# Fitting a minibinder to an alanine- and arginine-rich surface

A binder at this site has to cover a shallow, alanine-rich helical face while accommodating the charged arginines around it. The target is a DNA primase/polymerase bifunctional N-terminal domain-containing protein from Actinomycetota, and the binder is a three-helix protein of 67 residues. All structures here are models, so every effect on binding is a computed prediction rather than a measurement.

Target sequence: MGDGVAARMGAAALAYARRGIPVFPCEPGGKRPLTRSGFWEATEDARVVRAWWRRWPEANVGVPTGKRSGLLVLDVDPDDGGAEALAELERTKDALPATTRARTGGGGVHVYFRYPESAGDGEEEVRNSASWVGPGLDVRGEGGYVLVPPSRTELSYEWAENAPLALAPDWLLALMRSRRPGWGEETLF

Starting binder: MSVDEKYLDVLDEVFEKLGGKRIPGFHPKAMSKALDEIYDKFKAAEDEEEGKREASRLLEEVFKSLD

Predicted starting complex, target first:
């Protein structure tokens, strides 16, 4: 770890918080929250954020997904075939729009979208799930969280694309909201 | 207080002065690079006021480029 690692973590956490993204500290090198109530303690309060990173200078930076942050993340795990599964979905449905992306500490990709707002039509929230959309394709939504750059596990999380944050396409939201896993009613496989 | 602890306080003061407006989405690569550059400038500054001026300048440039 190079000089200034602690300065990078705290500065990033503060920048997220000051831009309206609630954060919470996670164990250095890992994903486990350091806060007693986990991601529920995430906050935009700069005083709290400074206190946390003063106490744990090397803590990773966690962000709850869902309504609290306004973020929805498709977590693409290459070791479980996530890249192939996503490529097949894009071929059979439609390409994902340009949007914010990060490389993960595990060598995968996080694809960021705006968390959908209720349209007053009774649409269900997009909940956290594992491999529901397809193999190696996890959803980080309501009830979930992600680590954000410059957090580090095996590798560093890094912003991979500078595109503005987009809405997820309707076909992807439909898959994320489906009542059954993708192997039942979808032809993902 | 260590240099790193003072840096976070100074950085937060600069964000406060710039009006820290919430934006949809994340801080992209440009923000991450800017934060590293600001840290380097702060470490090299002759005094705290010079460090604050450089941080303000760099953040203002980044915020405008993100709009």

At the outset, Tyr7, Leu8, Leu11 and Phe15 on the binder's first helix cover the target helix bearing Ala7, Ala11, Leu14 and Ala15. Binder Asp9, Asp12 and Glu16 pair with target arginines, and the following loop sets Phe26 near target Trp159. Each variant mutates the reference, meaning the best binder so far.

## The first helix and its neighbors

The variant p.Lys17Glu ranks better and becomes the reference. Neither side chain at this first-helix position keeps a contact with the target, and binder Phe26 loses touch with target Leu71, so contacts do not explain the gain. A more negative binder may suit the arginine-rich surface at a distance.

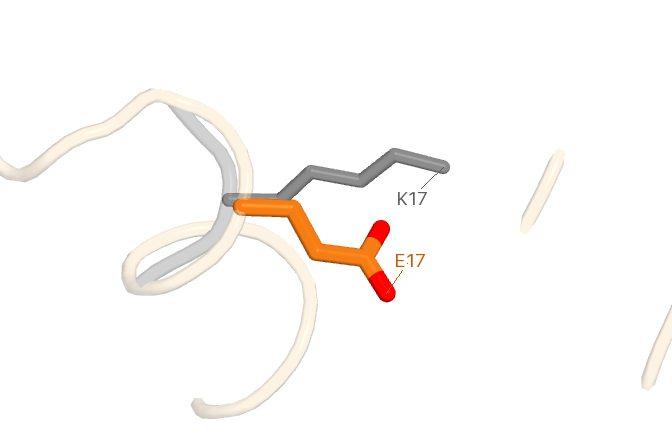
Position of p.Lys17Glu, with the old side chain gray and the new one orange; target residues, blue in close-ups, are too distant to appear. These views use one predicted model apiece and draw its polar contacts as dashes; the discussion ignores those that don't recur across predictions.

Combining p.Leu8Tyr with p.Ile23Tyr weakens predicted binding. Binder Tyr8 retains leucine's contacts with target Gly10 and Ala11 and extends to Leu14 and Arg50, while the loop's Tyr23 meets target Arg19 as isoleucine does. The added bulk may fit poorly, although either ring could be responsible.

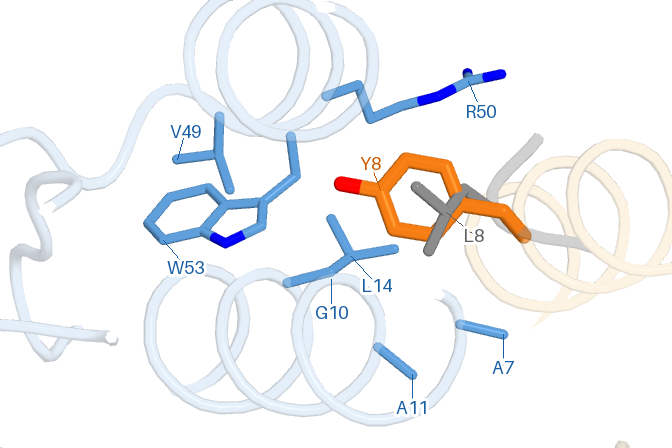
The p.Leu8Tyr mutation beside target Gly10, Ala11, Leu14 and Arg50.

With p.Leu8Gln and p.Leu35Met, the design ranks far worse. The model cannot place this binder reliably, so there are no new contacts to interpret. In the reference, Leu8 covers target Gly10 and Ala11, and second-helix Leu35 grazes target Ala11, Ala12 and Ala15. Burying a polar amide there is a plausible cost, but the methionine cannot be ruled out.

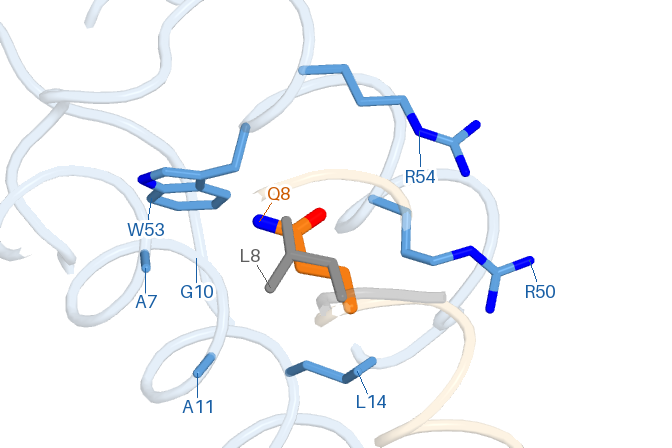
The site of p.Leu8Gln, with target Gly10, Ala11, Leu14 and Trp53.

Predicted affinity increases with p.Tyr7Phe and p.Ile23Asp, and both are carried forward. Lacking the hydroxyl, binder Phe7 stays against target Ala11 but leaves Ala7. In the loop, Asp23 gives up isoleucine's contact with target Arg19, which binder Met31 now reaches. A less polar ring over alanine and an acid near arginines both make chemical sense, though their contributions cannot be separated.

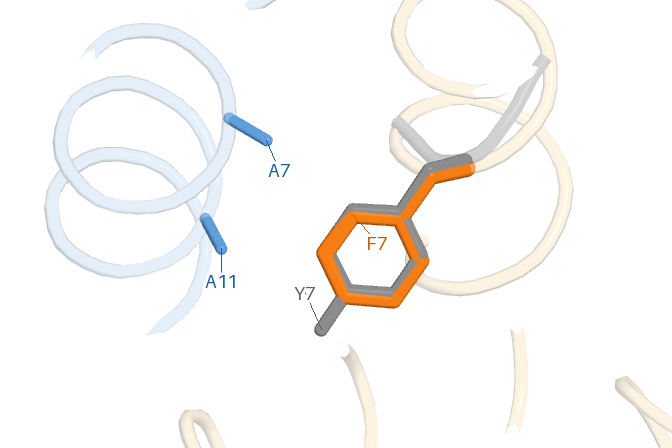
The p.Tyr7Phe mutation opposite target Ala7 and Ala11.

The pair p.Glu16Met and p.Arg22Asp ranks about the same, leaving the reference in place. Binder Met16 trades a salt bridge to target Arg18 for packing against that residue, and loop position 22 has no persistent partner before or after. The packing may compensate for the lost charge pair.

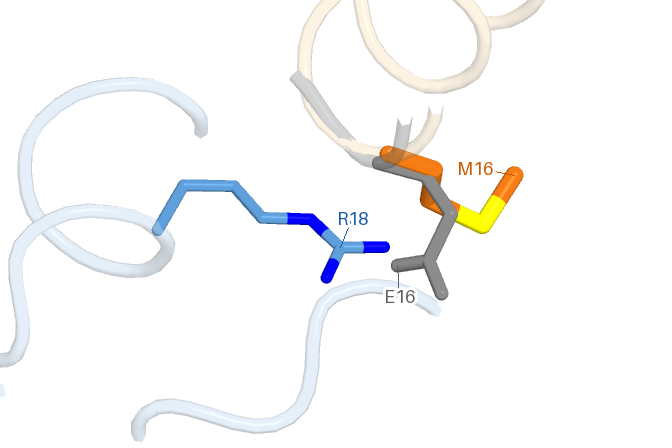
The p.Glu16Met mutation next to target Arg18.

Predicted binding is weaker for p.Phe15Met with p.Lys21Phe. Binder Met15 meets target Ala15 and Arg18 just as the ring does, and loop position 21, previously unengaged, now lies against target Arg18 and Arg19. A flexible methionine may cover this patch less well than a flat ring, but the new phenylalanine could carry its own cost.

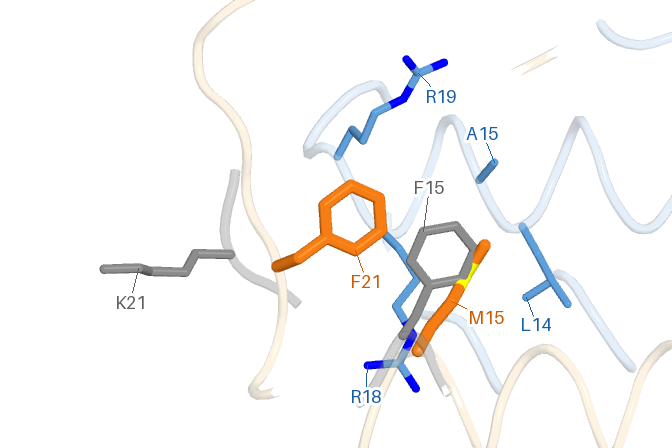
Mutations p.Phe15Met and p.Lys21Phe with target Leu14, Ala15, Arg18 and Arg19.

Near the start of the first helix, p.Asp4Ser plus p.Phe7His ranks worse. Binder Ser4 loses the aspartate's contact with target Ala7. Binder His7 leaves target Ala11 for Ala7 and hydrogen-bonds to its backbone. That bond apparently does not repay the lost nonpolar cover, the lost acid, or both.

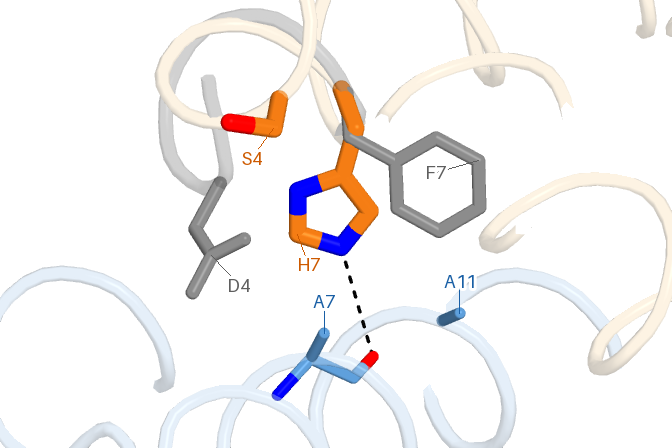
Mutations p.Phe7His and p.Asp4Ser near target Ala7 and Ala11.

## The loop and its flanking helices

In the binder's loop, p.Arg22Leu and p.His27Phe decrease predicted affinity. Leu22 only brushes target Arg18, where the arginine has no lasting contact, and Phe27 remains as marginal to target Arg19 and Asn162 as histidine is. Binder Leu35 gains target Ala11, but the backbone of binder Gly25 loses its hydrogen bond to target Arg19. Both mutations seem to add hydrophobic surface with little to bury it against.

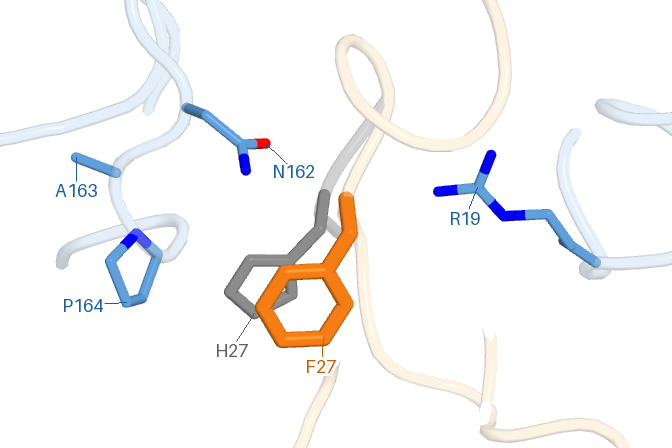
The p.His27Phe mutation among target Arg19, Asn162, Ala163 and Pro164.

Where the second helix begins, p.Pro28Gln and p.Lys29His leave predicted binding essentially unchanged and are not retained. Both positions stay on target Trp159. Binder Gln28 exchanges target Thr100 for Tyr16 and a hydrogen bond to Arg19, while binder His29 exchanges target Asn162 for Ala160 and Glu161. The binder's Gly25 backbone switches from target Arg19 to Leu165, and binder Asp40 pairs with target Arg8. These trades appear to balance.

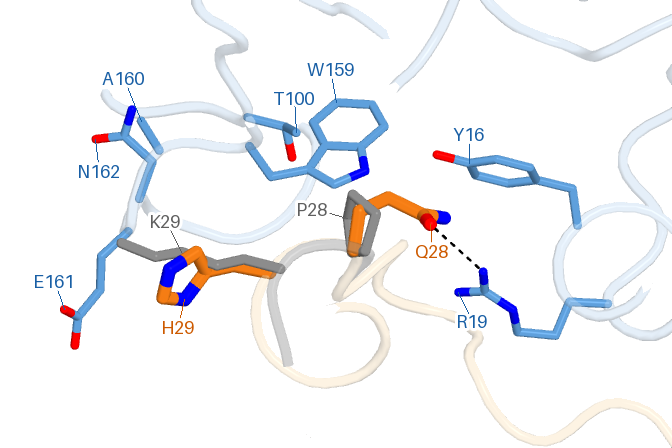
Mutations p.Lys29His and p.Pro28Gln around target Trp159, with Tyr16, Arg19 and Glu161.

The variant carrying p.Phe15Leu and p.Asp23Ile ranks worse. Binder Leu15 keeps target Arg18 but shifts from Ala15 to Leu14. Binder Ile23 rests against target Arg18 and Arg19, where the aspartate is unengaged, and binder Asp40 gains a salt bridge to target Arg8. Losing the ring, the negative charge, or both may outweigh those additions.

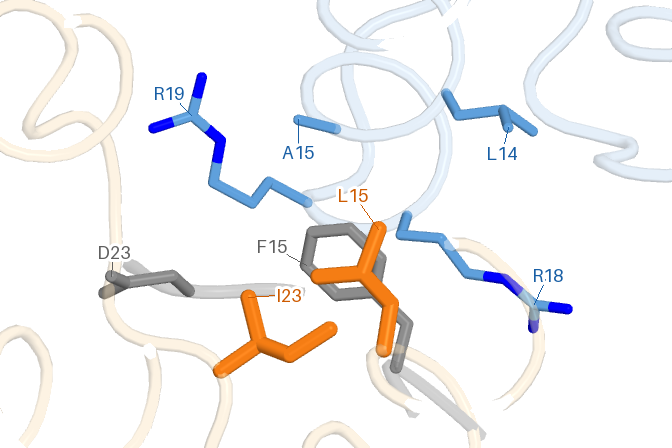
Mutations p.Phe15Leu and p.Asp23Ile with target Leu14, Ala15, Arg18 and Arg19.

Together, p.Arg22Lys and p.Ala30Glu strengthen predicted binding and give a new reference. Unlike the arginine it replaces, binder Lys22 lies along target Arg19 and Gly20 and forms a salt bridge with Glu44. Second-helix Glu30 only skims target Asn162, as alanine does, and binder Gly25 loses its bond to target Arg19. The lysine offers the more visible explanation, but the added acid may also matter.

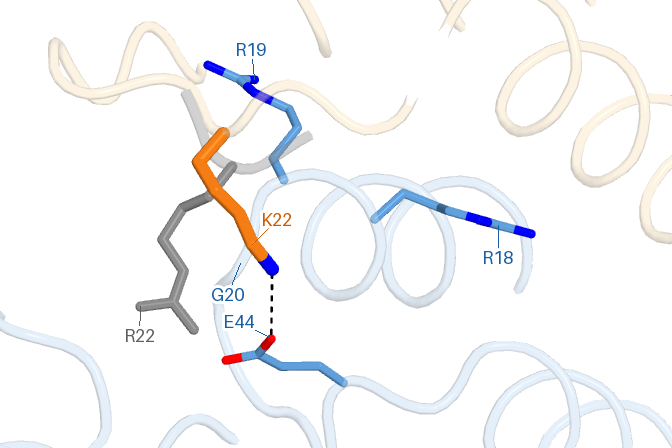
The p.Arg22Lys mutation with target Arg18, Arg19, Gly20 and Glu44.

Restoring two starting residues, p.Phe7Tyr and p.Glu30Ala, decreases predicted affinity. Binder Tyr7 touches target Ala7 as well as Ala11, and position 30 remains at the fringe of target Asn162. Elsewhere, binder Lys22 loses target Gly20, and binder Leu35 loses target Ala15. This suggests that at least one of Phe7 and Glu30 helps the binder, without showing which.

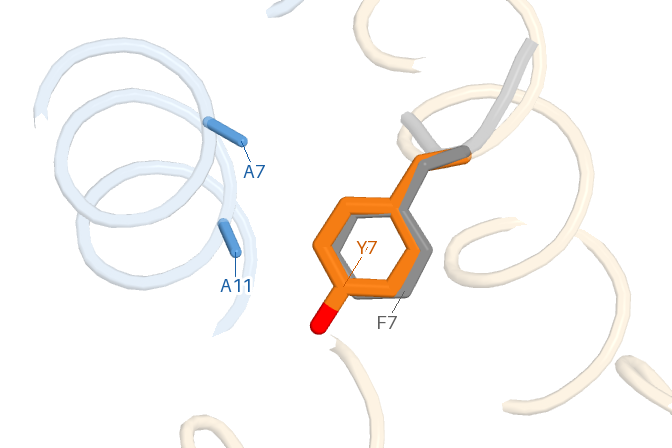
The p.Phe7Tyr mutation facing target Ala7 and Ala11.

The combination of p.Phe26Asp and p.Glu30Asn ranks worse. In the reference, binder Phe26 occupies a pocket formed by target Ile21, Leu71, Thr100, Tyr112, Trp159 and Leu165. Asp26 abandons it, making only a backbone hydrogen bond to target Arg19. Binder Asn30 gains a hydrogen bond to target Asn162, and binder Asp23 moves its salt bridge from target Arg19, its partner in this reference, to Arg114. Emptying the largely hydrophobic pocket is the likeliest cost.

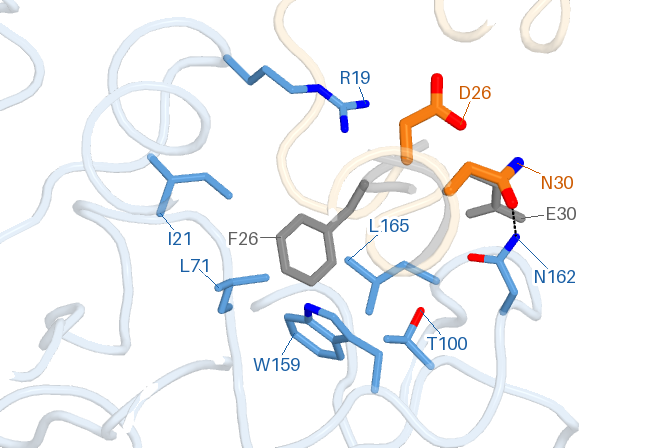
Mutations p.Phe26Asp and p.Glu30Asn with target Arg19, Ile21, Leu71, Trp159 and Asn162.

## The helical face and the pocket

On its own, p.Asp12Trp weakens predicted binding. Binder Asp12 lies against target Leu14 and forms salt bridges with Arg18 and Arg50. Tryptophan spreads over target Leu14, Ala46, Arg47 and Arg50 but cannot pair with their charges. Packing shifts along the first helix, and binder Glu16 also loses its bridge to target Arg18. A compact acid appears to suit this spot better than a broad ring.

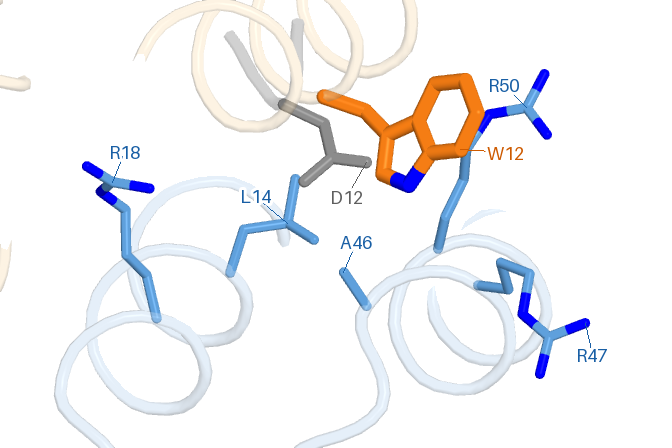
The p.Asp12Trp mutation amid target Leu14, Arg18, Ala46, Arg47 and Arg50.

For p.Phe26Leu with p.Leu66Met, predicted affinity decreases. Of the pocket residues, binder Leu26 reaches only target Trp159, while third-helix Met66 firms up a glancing contact with target Arg19. Binder Asp4, Pro28 and Leu35 also lose contacts. Hydrophobicity alone seems insufficient at position 26, where the ring's size and shape probably matter, though the mutation is not isolated.

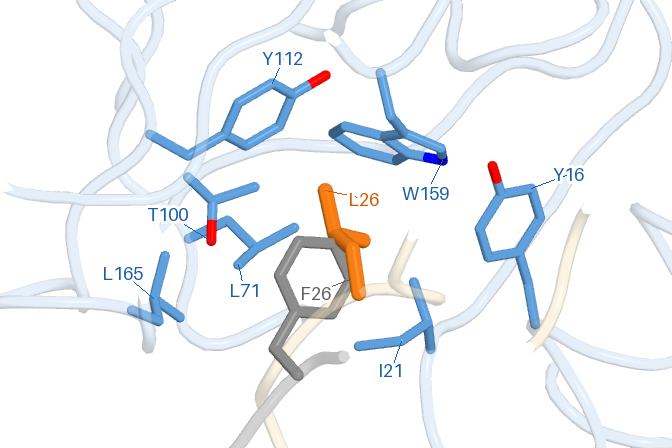
The p.Phe26Leu mutation with target Ile21, Leu71, Thr100, Tyr112, Trp159 and Leu165.

The single mutation p.Asp4Ile ranks worse. Binder Ile4 keeps target Ala7 and adds Asp3 and Ala6, and binder Glu5, Phe7 and Leu35 gain contacts too. None of this explains the decline. Aspartate may be preferable because an acid suits both a helix's first turn and a positively charged partner surface.

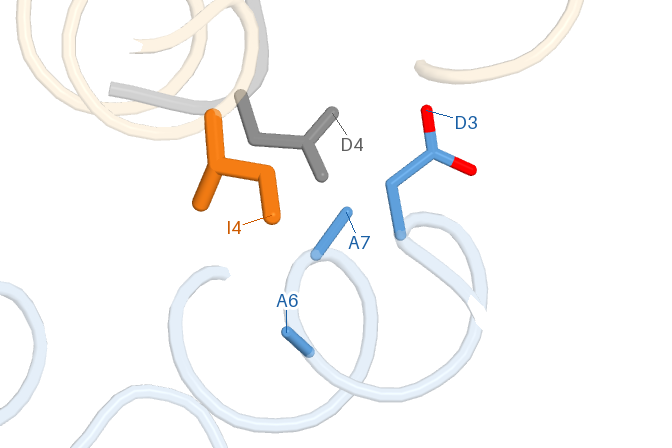
The p.Asp4Ile mutation beside target Asp3, Ala6 and Ala7.

Predicted binding is far weaker with p.Phe15Met and p.Leu35Glu. Both binder positions still touch target Ala15, and Met15 retains target Arg18. The binder's loop loosens, however, with Lys22, Asp23 and Phe26 losing packing against target Gly20, Arg19 and Ile21, respectively. The earlier Met15 variant suffers less, which casts suspicion on a carboxylate in leucine's nonpolar setting, although that variant has a different companion mutation.

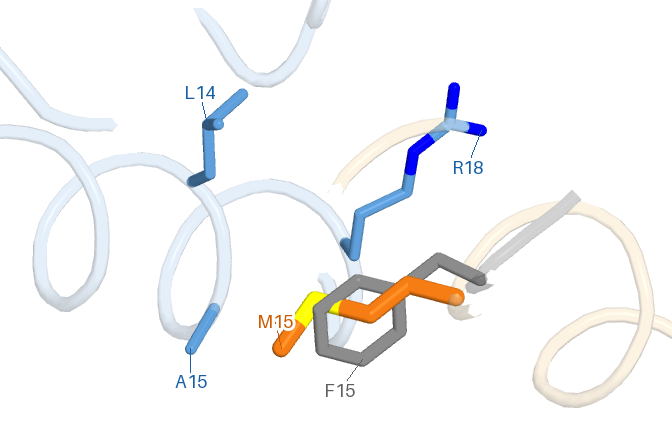
The p.Phe15Met mutation against target Leu14, Ala15 and Arg18.

## The loop and the third helix

Pairing p.Gly25Asn with p.Phe63Leu increases predicted affinity, and both are kept. Binder position 25 shifts its light touch from target Pro164 and Leu165 to Arg19. On the third helix, Leu63 settles against target Arg19, whereas phenylalanine has no sustained target contact. The smaller side chain may let that helix approach the arginine, but the credit cannot be divided.

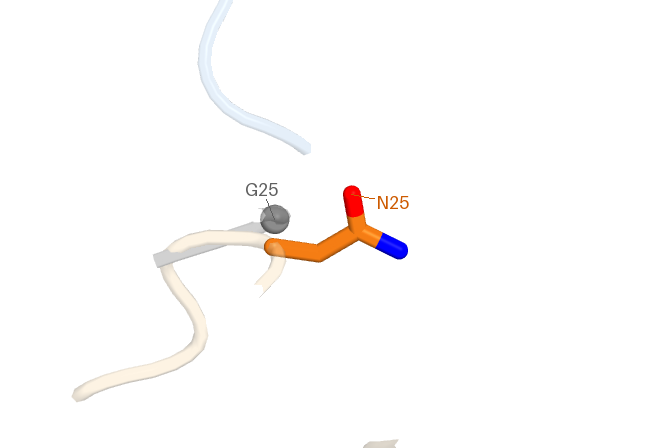
Position of p.Gly25Asn, with no target residue near enough to be drawn.

## The interface as a whole

That variant is the best overall and ranks far better than the start. It carries p.Tyr7Phe, p.Lys17Glu, p.Arg22Lys, p.Ile23Asp, p.Gly25Asn, p.Ala30Glu and p.Phe63Leu, and its interface is predicted with confidence.

Final binder: MSVDEKFLDVLDEVFEELGGKKDPNFHPKEMSKALDEIYDKFKAAEDEEEGKREASRLLEEVLKSLD

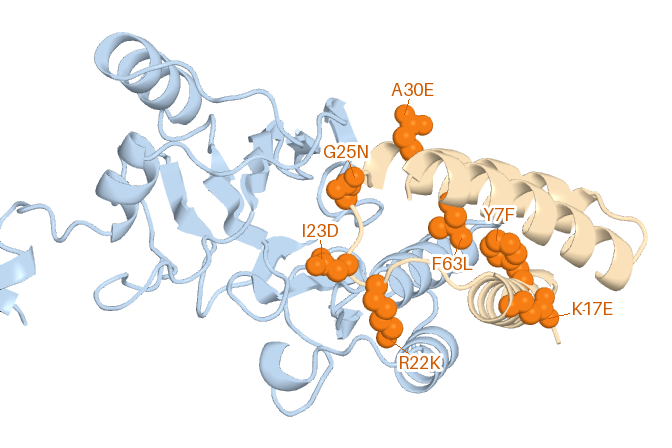
The whole final complex, with the target pale blue, the binder pale orange and side chains that differ from the start as orange spheres.

The predictions favor nonpolar cover for the target's helical face, supplied by binder Phe7, Leu8, Leu11, Phe15 and Leu35, and an aromatic ring at binder position 26 for the pocket beside target Trp159. Around this core, binder Asp9, Asp12, Glu16 and Asp36 pair with target arginines. The evidence for an acid is clearest at position 12, whereas position 16 appears to tolerate methionine. Binder Lys22 pairs with target Glu44, binder Glu30 hydrogen-bonds to target Asn162, and binder Met31, Leu63 and Asp67 gather around target Arg19.

The predictions disfavor polar or charged replacements in the nonpolar core, loss of the rings at binder positions 15 and 26, and hydrophobic replacements for the acids at 4 and 12, although much of this rests on paired mutations. Several variants touch more of the target yet rank worse, so matching the local chemistry appears to matter more than enlarging the footprint.